The target is the cell division protein ZipA from Pseudomonadota, possibly a single domain of it: MIETATLHVFCGKMGAGKSTFARSLAASSGAVLLSEDDLLRDLYPGGVTDLASYVTLSGRIKQALAGHICALLRHGTSVVLDFPGNTVRQRAWFRELVDSSGAKHQLHYLNVPDATCRQQLAQRRATNGGDPLQDEATFNALLAHFTSPSPEEQFSVVLHERN

The starting design is a helical minibinder of 83 residues: SEFTKEDGKKMLKILEKMYKAKKKGDDKKIEELFKELYDLFKEQFSADELAFNFWFVIKNADKMSEEELMKYMEKAVEEILKN

This is the structural model for those sequences.
């Protein structure tokens, strides 16, 4: 039996355009889009204020949705999962979803030069004002600590190169 | 990947130093302290996740006293230990 549903997951440095790309992919493929940021905002407005609250609330969302995501995939509905995927640990949850569902998957690696990421974040800062990544020290630290996918993780990686 | 009581104490010390560095306007020290935070806790948390605590300190340094902020962060760290 050929699996028709695909789980789409993402990795890439801050400012690489992951959320914009995920939204476009969901629209063009007819997949169901799930966004962690949207879920946190809608379910827990003002709830994420620090690491502990993020871990707690993100964990609740993942626990609540994991079975539903797998059911969507088994029923032939593709899913675009706009959740953090920048570390091996974050991607391990994606691996569990793939293994539990038996679905096809693509890990979209948005490989955008640091200069372009900086430019895109600066444009967002100029527009929005309150972005937590406006501090240059935080941005530099986050860019330095992205972990690219490795073969041991066994993802089907789709590389997207820009500029 | 287990976050221990000792980890909590180390995290709180770094956050306290971040508060003091922010009050002095010492951006170089702030960057060094975030790197230290990441190096200590990268097995438990991503840089994105650790940035929430960093951002909390930076955002509130002008709004909260050191005592108020550290009391908040002590409670937050205790919540991590419960998970």
């Amino acid at each position: 039996m050929i699996e028709t549903a695909t789980l789409h997951v993402f990795c890439g440095k801050m400012g690489a355009g992951k959320s914009t790309f995920a939204r476009s992919l969901a629209a063009s493929s007819g997949a169901v889009l799930l966004s962690e940021d949207d879920l946190l905002r809608d379910l827990y407005p003002g709830g994420v204020t620090d690491l502990a609250s993020y871990v707690t609330l993100s964990g609740r969302i993942k626990q609540a949705l994991a079975g539903h995501i797998c059911a969507l995939l088994r029923h032939g509905t593709s899913v675009v999962l706009d959740f953090p995927g920048n570390t091996v640990r974050q991607r391990a949850w994606f691996r569990e979803l793939v293994d539990s569902s038996g679905a096809k998957h693509q890990l979209h690696y948005l490989n955008v030069p640091d200069a372009t990421c900086r430019q895109q974040l600066a444009q967002r800062r100029a527009t929005n004002g309150g972005d937590p990544l406006q501090d240059e020290a935080t941005f530099n630290a986050l860019l330095a600590h992205f972990t690219s996918p490795s073969p041991e993780e066994q993802f089907s990686v789709v590389l997207h190169e820009r500029n | 990947s287990e976050f221990t009581k000792e980890d909590g104490k180390k995290m709180l010390k770094i956050l306290e130093k971040m508060y003091k560095a922010k009050k002095k306007g010492d951006d170089k020290k702030i960057e060094e302290l975030f790197k230290e935070l990441y190096d200590l806790f990268k097995e438990q948390f991503s840089a994105d996740e650790l940035a929430f605590n960093f951002w909390f300190v930076i955002k509130n340094a002008d709004k909260m006293s050191e005592e108020e902020l550290m009391k908040y962060m002590e409670k937050a760290v205790e919540e991590i230990l419960k998970n």

The site spans several stretches of the target. One runs from Val48 to Val55 and includes the nonpolar Leu51, another carries the polar Arg89 and Gln90, and a third leads from a loop bearing Asp131 and Asp135, through a helix with Thr138 and Leu142, to His145. The binder meets this surface with its third helix and the preceding loop, supported by its other helices.

All structures and changes in binding described here are computed predictions rather than measurements. Each variant is compared with the baseline, the best design up to that point.

## Variant 1: position 53

Phenylalanine in place of the binder's Asn53 weakens predicted affinity. The asparagine, in helix 3, rests against target Leu51 and hydrogen bonds to its backbone. A phenyl ring cannot make that bond, and the binder adopts a different pose, with the ring against target Met14. This suggests that the asparagine helps position the binder.

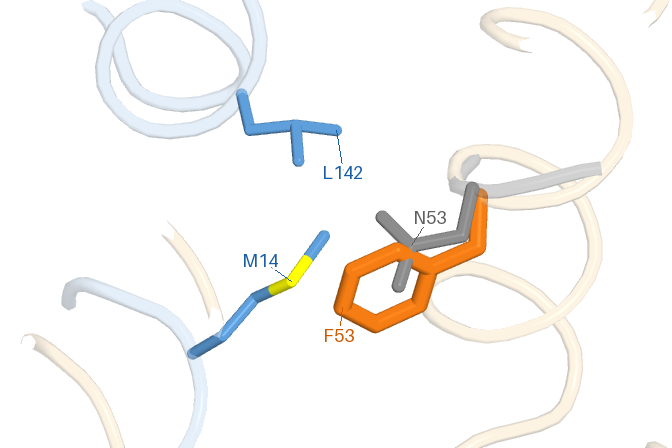
Phenylalanine (orange) in place of Asn53 (gray), with target Met14 and Leu142 (blue) and the old binder laid onto the new pose. The close-ups each come from a single predicted structure, whose polar contacts are dashed; a bond that most other predictions lack is treated as absent in the text.

## Variant 2: position 55

With glutamine in place of Trp55, the binder is predicted to bind more strongly than the baseline. The helix 3 tryptophan only grazes target Gly130, Asp131 and Pro132, and glutamine makes no lasting contact. No new interaction explains the gain, though a bulky ring may be poorly suited to this polar edge. Gln55 is carried forward.

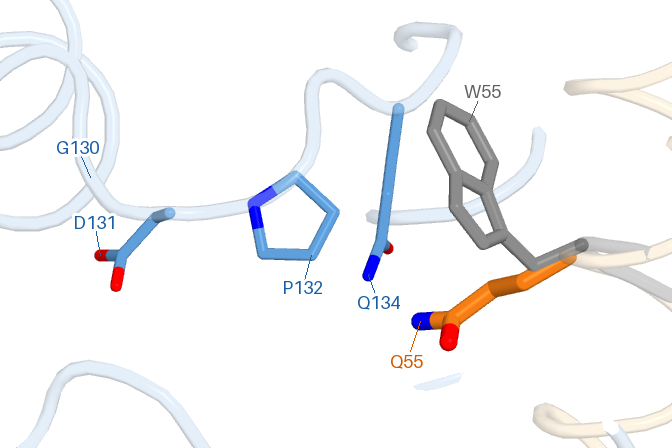
Glutamine in place of Trp55, with target Gly130, Asp131, Pro132 and Gln134.

## Variant 3: position 49

The variant with glutamine in place of Glu49 falls far short of the baseline in predicted binding. The helix 3 glutamate lies against target Tyr54. Glutamine keeps that contact, touches target Leu51 and hydrogen bonds to target Gln90, but binder Met11 and Phe45 lose contact with target Leu51 and Val55, respectively. The missing charge may matter, since Glu49 forms a salt bridge with target Arg89 in the starting design.

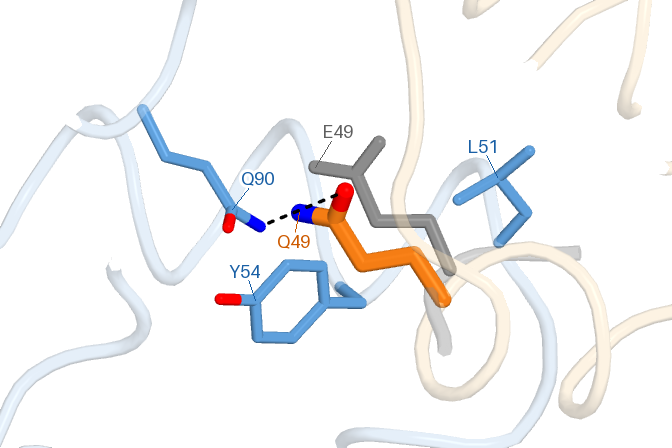
Glutamine in place of Glu49, with target Leu51, Tyr54 and Gln90.

## Variant 4: position 55

Asparagine in place of the binder's Gln55 leaves predicted binding about where it is. The shorter amide brushes target Thr138, and binder Glu31 gains a contact with target Asn140. Neither amide engages the target firmly, which probably makes them interchangeable. The baseline keeps glutamine.

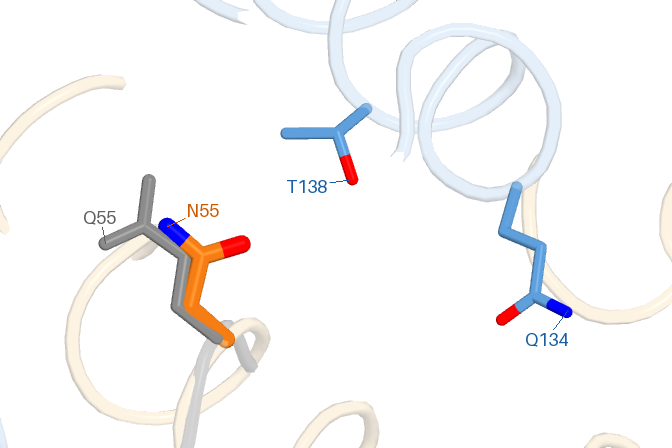
Asparagine in place of Gln55, with target Gln134 and Thr138.

## Variant 5: position 49

Alanine in place of the binder's Glu49 greatly lowers predicted affinity. It removes both the charge and the reach to target Tyr54, and the binder can no longer be placed reliably. Taken with the glutamine result, this points to a need for the carboxylate itself.

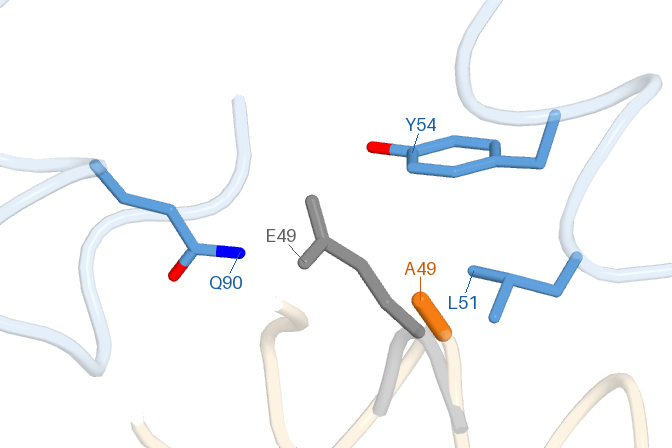
Alanine in place of Glu49, laid onto the earlier pose, with target Leu51, Tyr54 and Gln90.

## Variant 6: position 47

With isoleucine in place of Ala47, the binder is expected to bind more weakly than the baseline. The alanine, early in helix 3, just reaches target Leu142 and His145, whereas isoleucine presses against both. The added contact brings no benefit, perhaps because a branched side chain crowds this close approach.

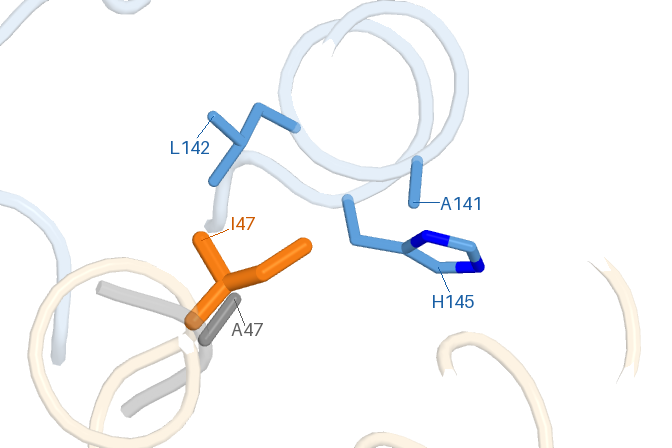
Isoleucine in place of Ala47, with target Ala141, Leu142 and His145.

## Variant 7: position 47

The variant with asparagine in place of Ala47 underperforms the baseline by a wide margin in modelled binding. Its pose is uncertain, so its contacts are unknown. Both replacements are larger than alanine, and asparagine may pay a further cost for bringing a polar amide up to target Leu142.

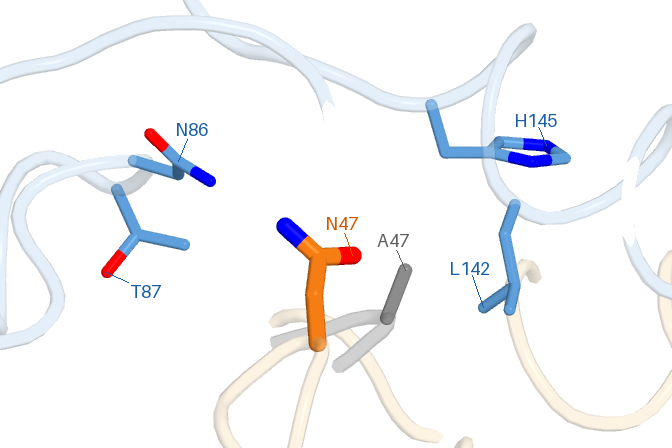
Asparagine in place of Ala47, laid onto the earlier pose, with target Asn86, Thr87, Leu142 and His145.

## Variant 8: positions 46 and 51

The joint effect of tyrosine in place of Ser46 and glutamate in place of Ala51 is to weaken predicted binding sharply. In the baseline, the loop serine hydrogen bonds to target Gln90, and the helix 3 alanine sits against target Leu142. The variant has no dependable pose. Added bulk in the loop or a charge beside leucine could be responsible, but the effects cannot be separated.

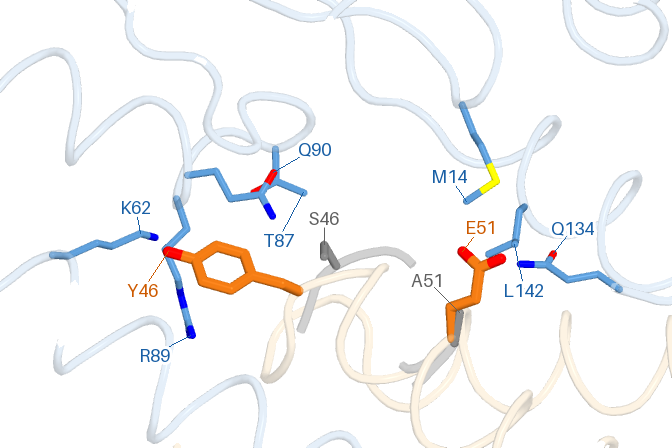
Tyrosine in place of Ser46 and glutamate in place of Ala51, laid onto the earlier pose, with target residues including Arg89, Gln90 and Leu142.

## Variant 9: positions 52 and 79

Arginine in place of Phe52, together with methionine in place of Glu79, reduces the binder's predicted affinity. Arginine keeps the ring's contacts from helix 3 to target Val48, Asp50 and Tyr54. In helix 4, glutamate skims target Ala52, and methionine also skims Thr56. Although binder Gln55 gains a hydrogen bond to target Thr138, a charged side chain may suit the partly nonpolar patch less well. Neither substitution is tested alone.

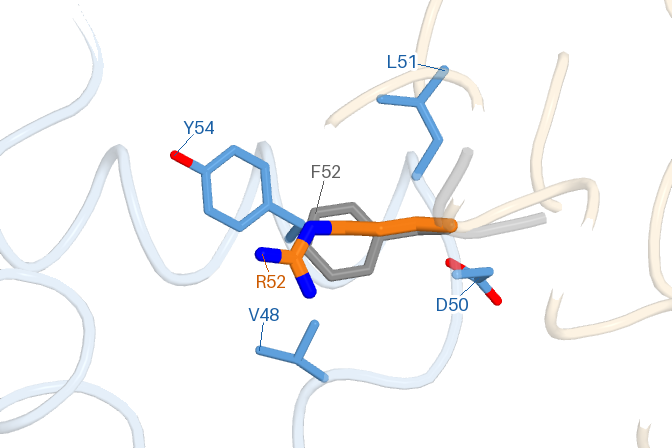
Arginine in place of Phe52, with target Val48, Asp50, Leu51 and Tyr54.

## Variant 10: position 53

With lysine in place of Asn53, the binder is predicted to bind far more weakly than the baseline, and no clear binding mode emerges. Lysine can donate hydrogen bonds, but it is probably too long to reproduce asparagine's bond to the backbone of target Leu51.

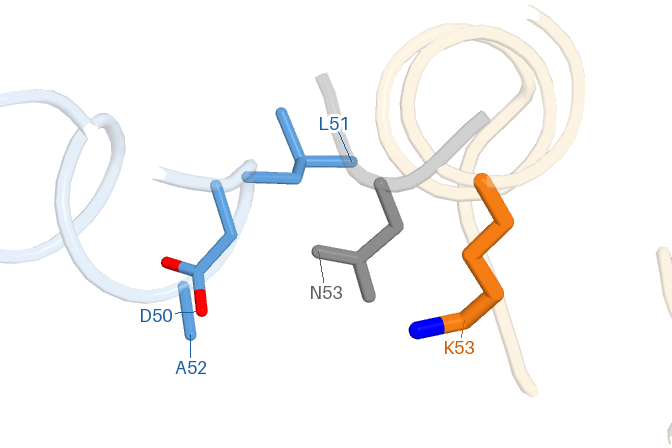
Lysine in place of Asn53, with target Asp50, Leu51 and Ala52.

## Variant 11: position 52

The variant with alanine in place of Phe52 trails far behind the baseline in computed binding, and its placement is unresolved. A methyl group is unlikely to cover the surface that the ring meets on target Val48, Asp50 and Tyr54, so this position appears to need a substantial side chain.

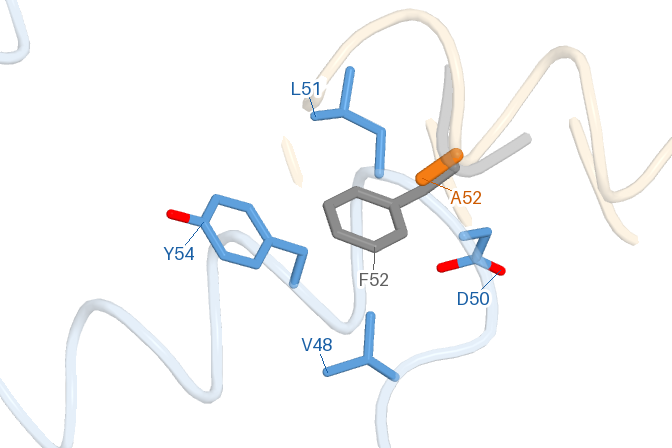
Alanine in place of Phe52, with target Val48, Asp50, Leu51 and Tyr54.

## Variant 12: position 38

The effect of tryptophan in place of Tyr38, in the binder's second helix, is to weaken predicted binding. Both rings lie against target His145. Tryptophan adds a hydrogen bond to it, and binder Gln55 gains a contact with target Leu133. These contacts do not explain the loss.

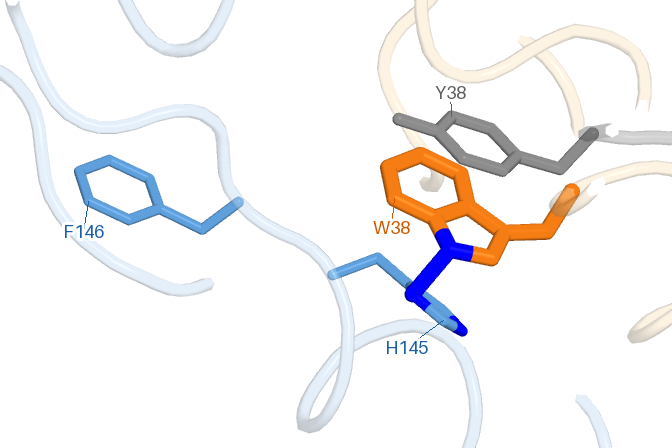
Tryptophan in place of Tyr38, with target His145 and Phe146.

## Variant 13: position 54

Arginine in place of the binder's Phe54 improves predicted affinity. The helix 3 phenylalanine simply leans on target Thr138, whereas arginine hydrogen bonds to that threonine and forms a salt bridge with target Asp135. A positive hydrogen bond donor seems a better match for this acidic, polar surface. Arg54 joins Gln55 in the baseline.

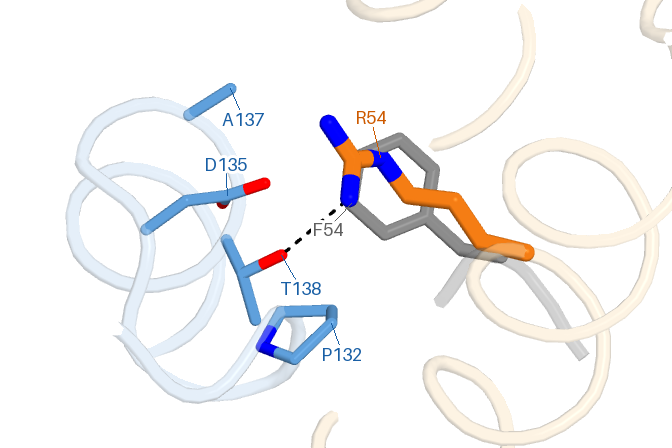
Arginine in place of Phe54, with target Pro132, Asp135, Ala137 and Thr138.

## Variant 14: position 52

With leucine in place of Phe52, the binder is expected to bind more strongly than the baseline. Leucine retains the contacts with target Val48, Asp50 and Tyr54 and also reaches Leu51. Elsewhere, binder Tyr38 gains a hydrogen bond to target His145, while binder Arg54 loses its bond to target Thr138. Leucine plausibly supplies the nonpolar bulk that alanine lacks, in a shape that fits better than a flat ring. Leu52 is carried forward.

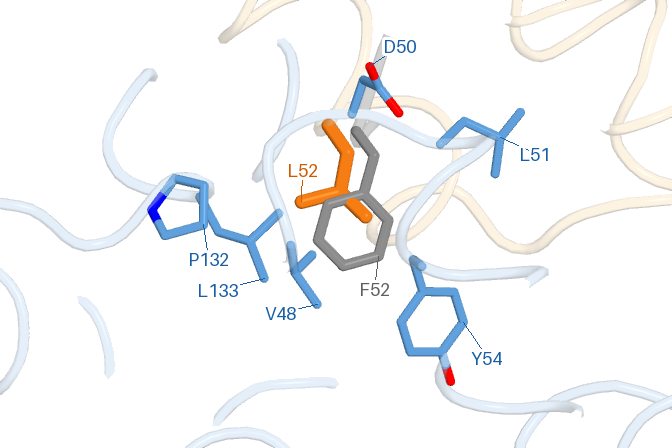
Leucine in place of Phe52, with target residues including Val48, Asp50, Leu51 and Tyr54.

## Variant 15: position 11

The variant with tryptophan in place of Met11 greatly underperforms the baseline in predicted binding. Either side chain reaches from helix 1 to target Leu51. Binder Glu49 now touches that leucine too, and binder Arg54 regains its bond to target Thr138. The contacts leave the loss unexplained, though a rigid indole may fit less easily than flexible methionine.

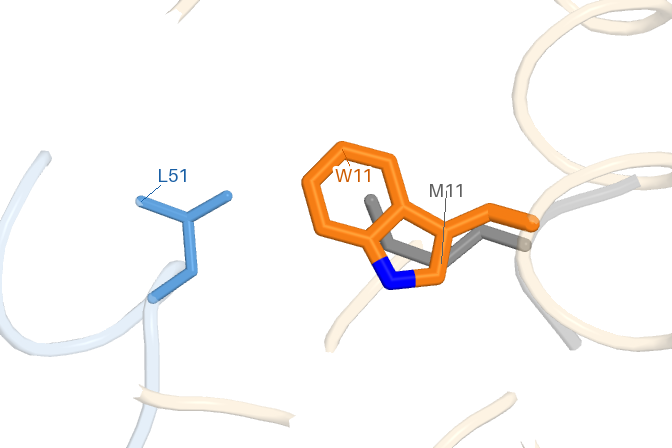
Tryptophan in place of Met11, with target Leu51.

## Variant 16: position 53

Leucine in place of the binder's Asn53 weakens modelled binding severely. It still touches target Leu51 but cannot hydrogen bond to the backbone. Binder Met11 and Leu52 lose contact with target Leu51 and Val48, respectively, and binder Tyr38 loses its bond to target His145. Gains between binder Glu49 and target Leu51, and binder Arg54 and target Thr138, do not compensate. Because leucine is close to asparagine in size, the missing backbone bond is the likely cause.

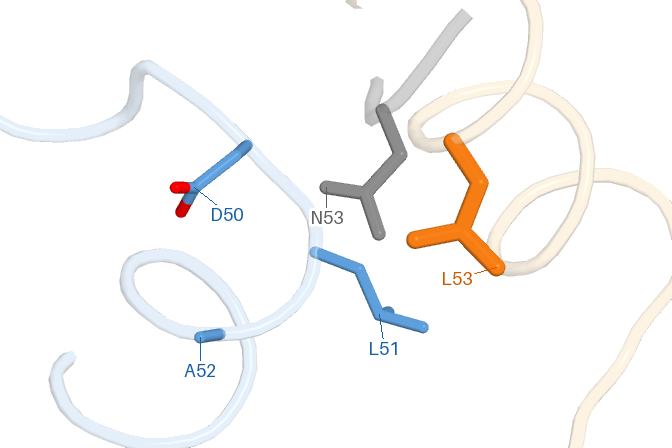
Leucine in place of Asn53, with target Asp50, Leu51 and Ala52.

## Variant 17: positions 34 and 80

Serine in place of Phe34, together with leucine in place of Ile80, raises the binder's predicted affinity. In helix 2, serine gives up the ring's contact with target Thr138 and finds no steady partner. In helix 4, leucine keeps the contacts with target Leu51 and Ala52 and extends to Val55. Binder Tyr38 trades its hydrogen bond to target His145 for contact with Ala141. Broader nonpolar packing may help, but neither substitution can be credited alone. Both are carried forward.

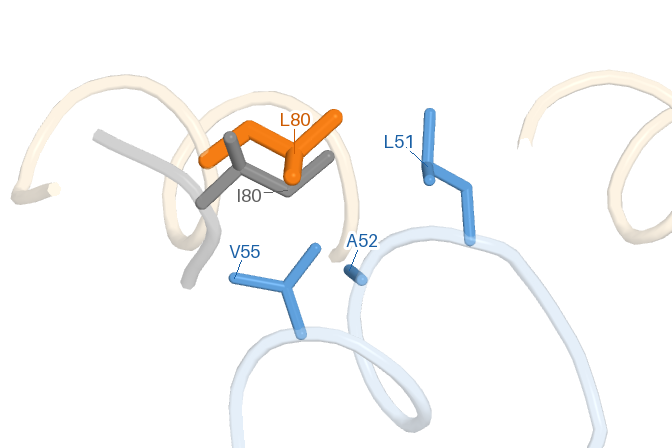
Leucine in place of Ile80, with target Leu51, Ala52 and Val55.

## Variant 18: position 45

With isoleucine in place of Phe45, the binder is predicted to bind more weakly than the baseline. Both loop residues touch target Leu51. Binder Tyr38 replaces Glu31 against target Ala137, and binder Gln55 meets target Pro132. The smaller side chain may fill the space less well and let the binder shift. Phe45 stays.

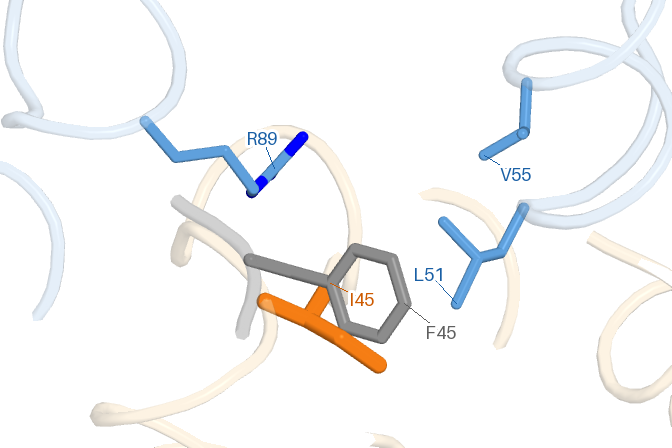
Isoleucine in place of Phe45, with target Leu51, Val55 and Arg89.

## The resulting design

The best design overall is variant 17: SEFTKEDGKKMLKILEKMYKAKKKGDDKKIEELSKELYDLFKEQFSADELALNRQFVIKNADKMSEEELMKYMEKAVEELLKN

It carries Ser34, Leu52, Arg54, Gln55 and Leu80, and is predicted to bind far more strongly than the starting design, with a confidently modelled interface.

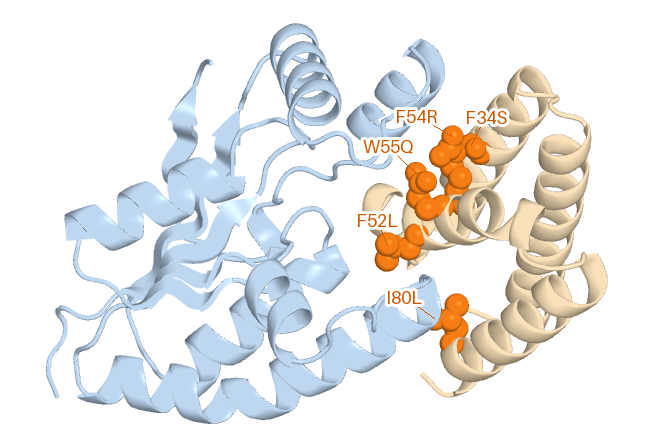
The whole final complex, with the target pale blue, the binder pale orange and the side chains that differ from the start as orange spheres.

## What the target wants

The predictions favor a binder that surrounds target Leu51 with well-fitted nonpolar side chains, here Met11, Phe45, Leu52 and Leu80, while Asn53 hydrogen bonds to its backbone. Shape matters within this cluster. Leucine is preferred to phenylalanine at binder position 52, phenylalanine to isoleucine at 45, and methionine to tryptophan at 11.

Elsewhere on the binder, they favor glutamate at 49, beside target Tyr54 and Gln90, a small alanine at 47, facing target Leu142 and His145, and tyrosine over tryptophan at 38. Toward the target's acidic loop, polar side chains fare better than aromatic ones, with either amide at binder position 55 and arginine at 54, although the arginine's salt bridge does not appear in the final model.

The changes to avoid, by these predictions, are replacing the binder's Asn53, neutralizing Glu49, truncating position 52, enlarging positions 11 or 47, and combining tyrosine at 46 with glutamate at 51. Added contact alone is a poor guide, since several variants gain interactions and still lose predicted affinity.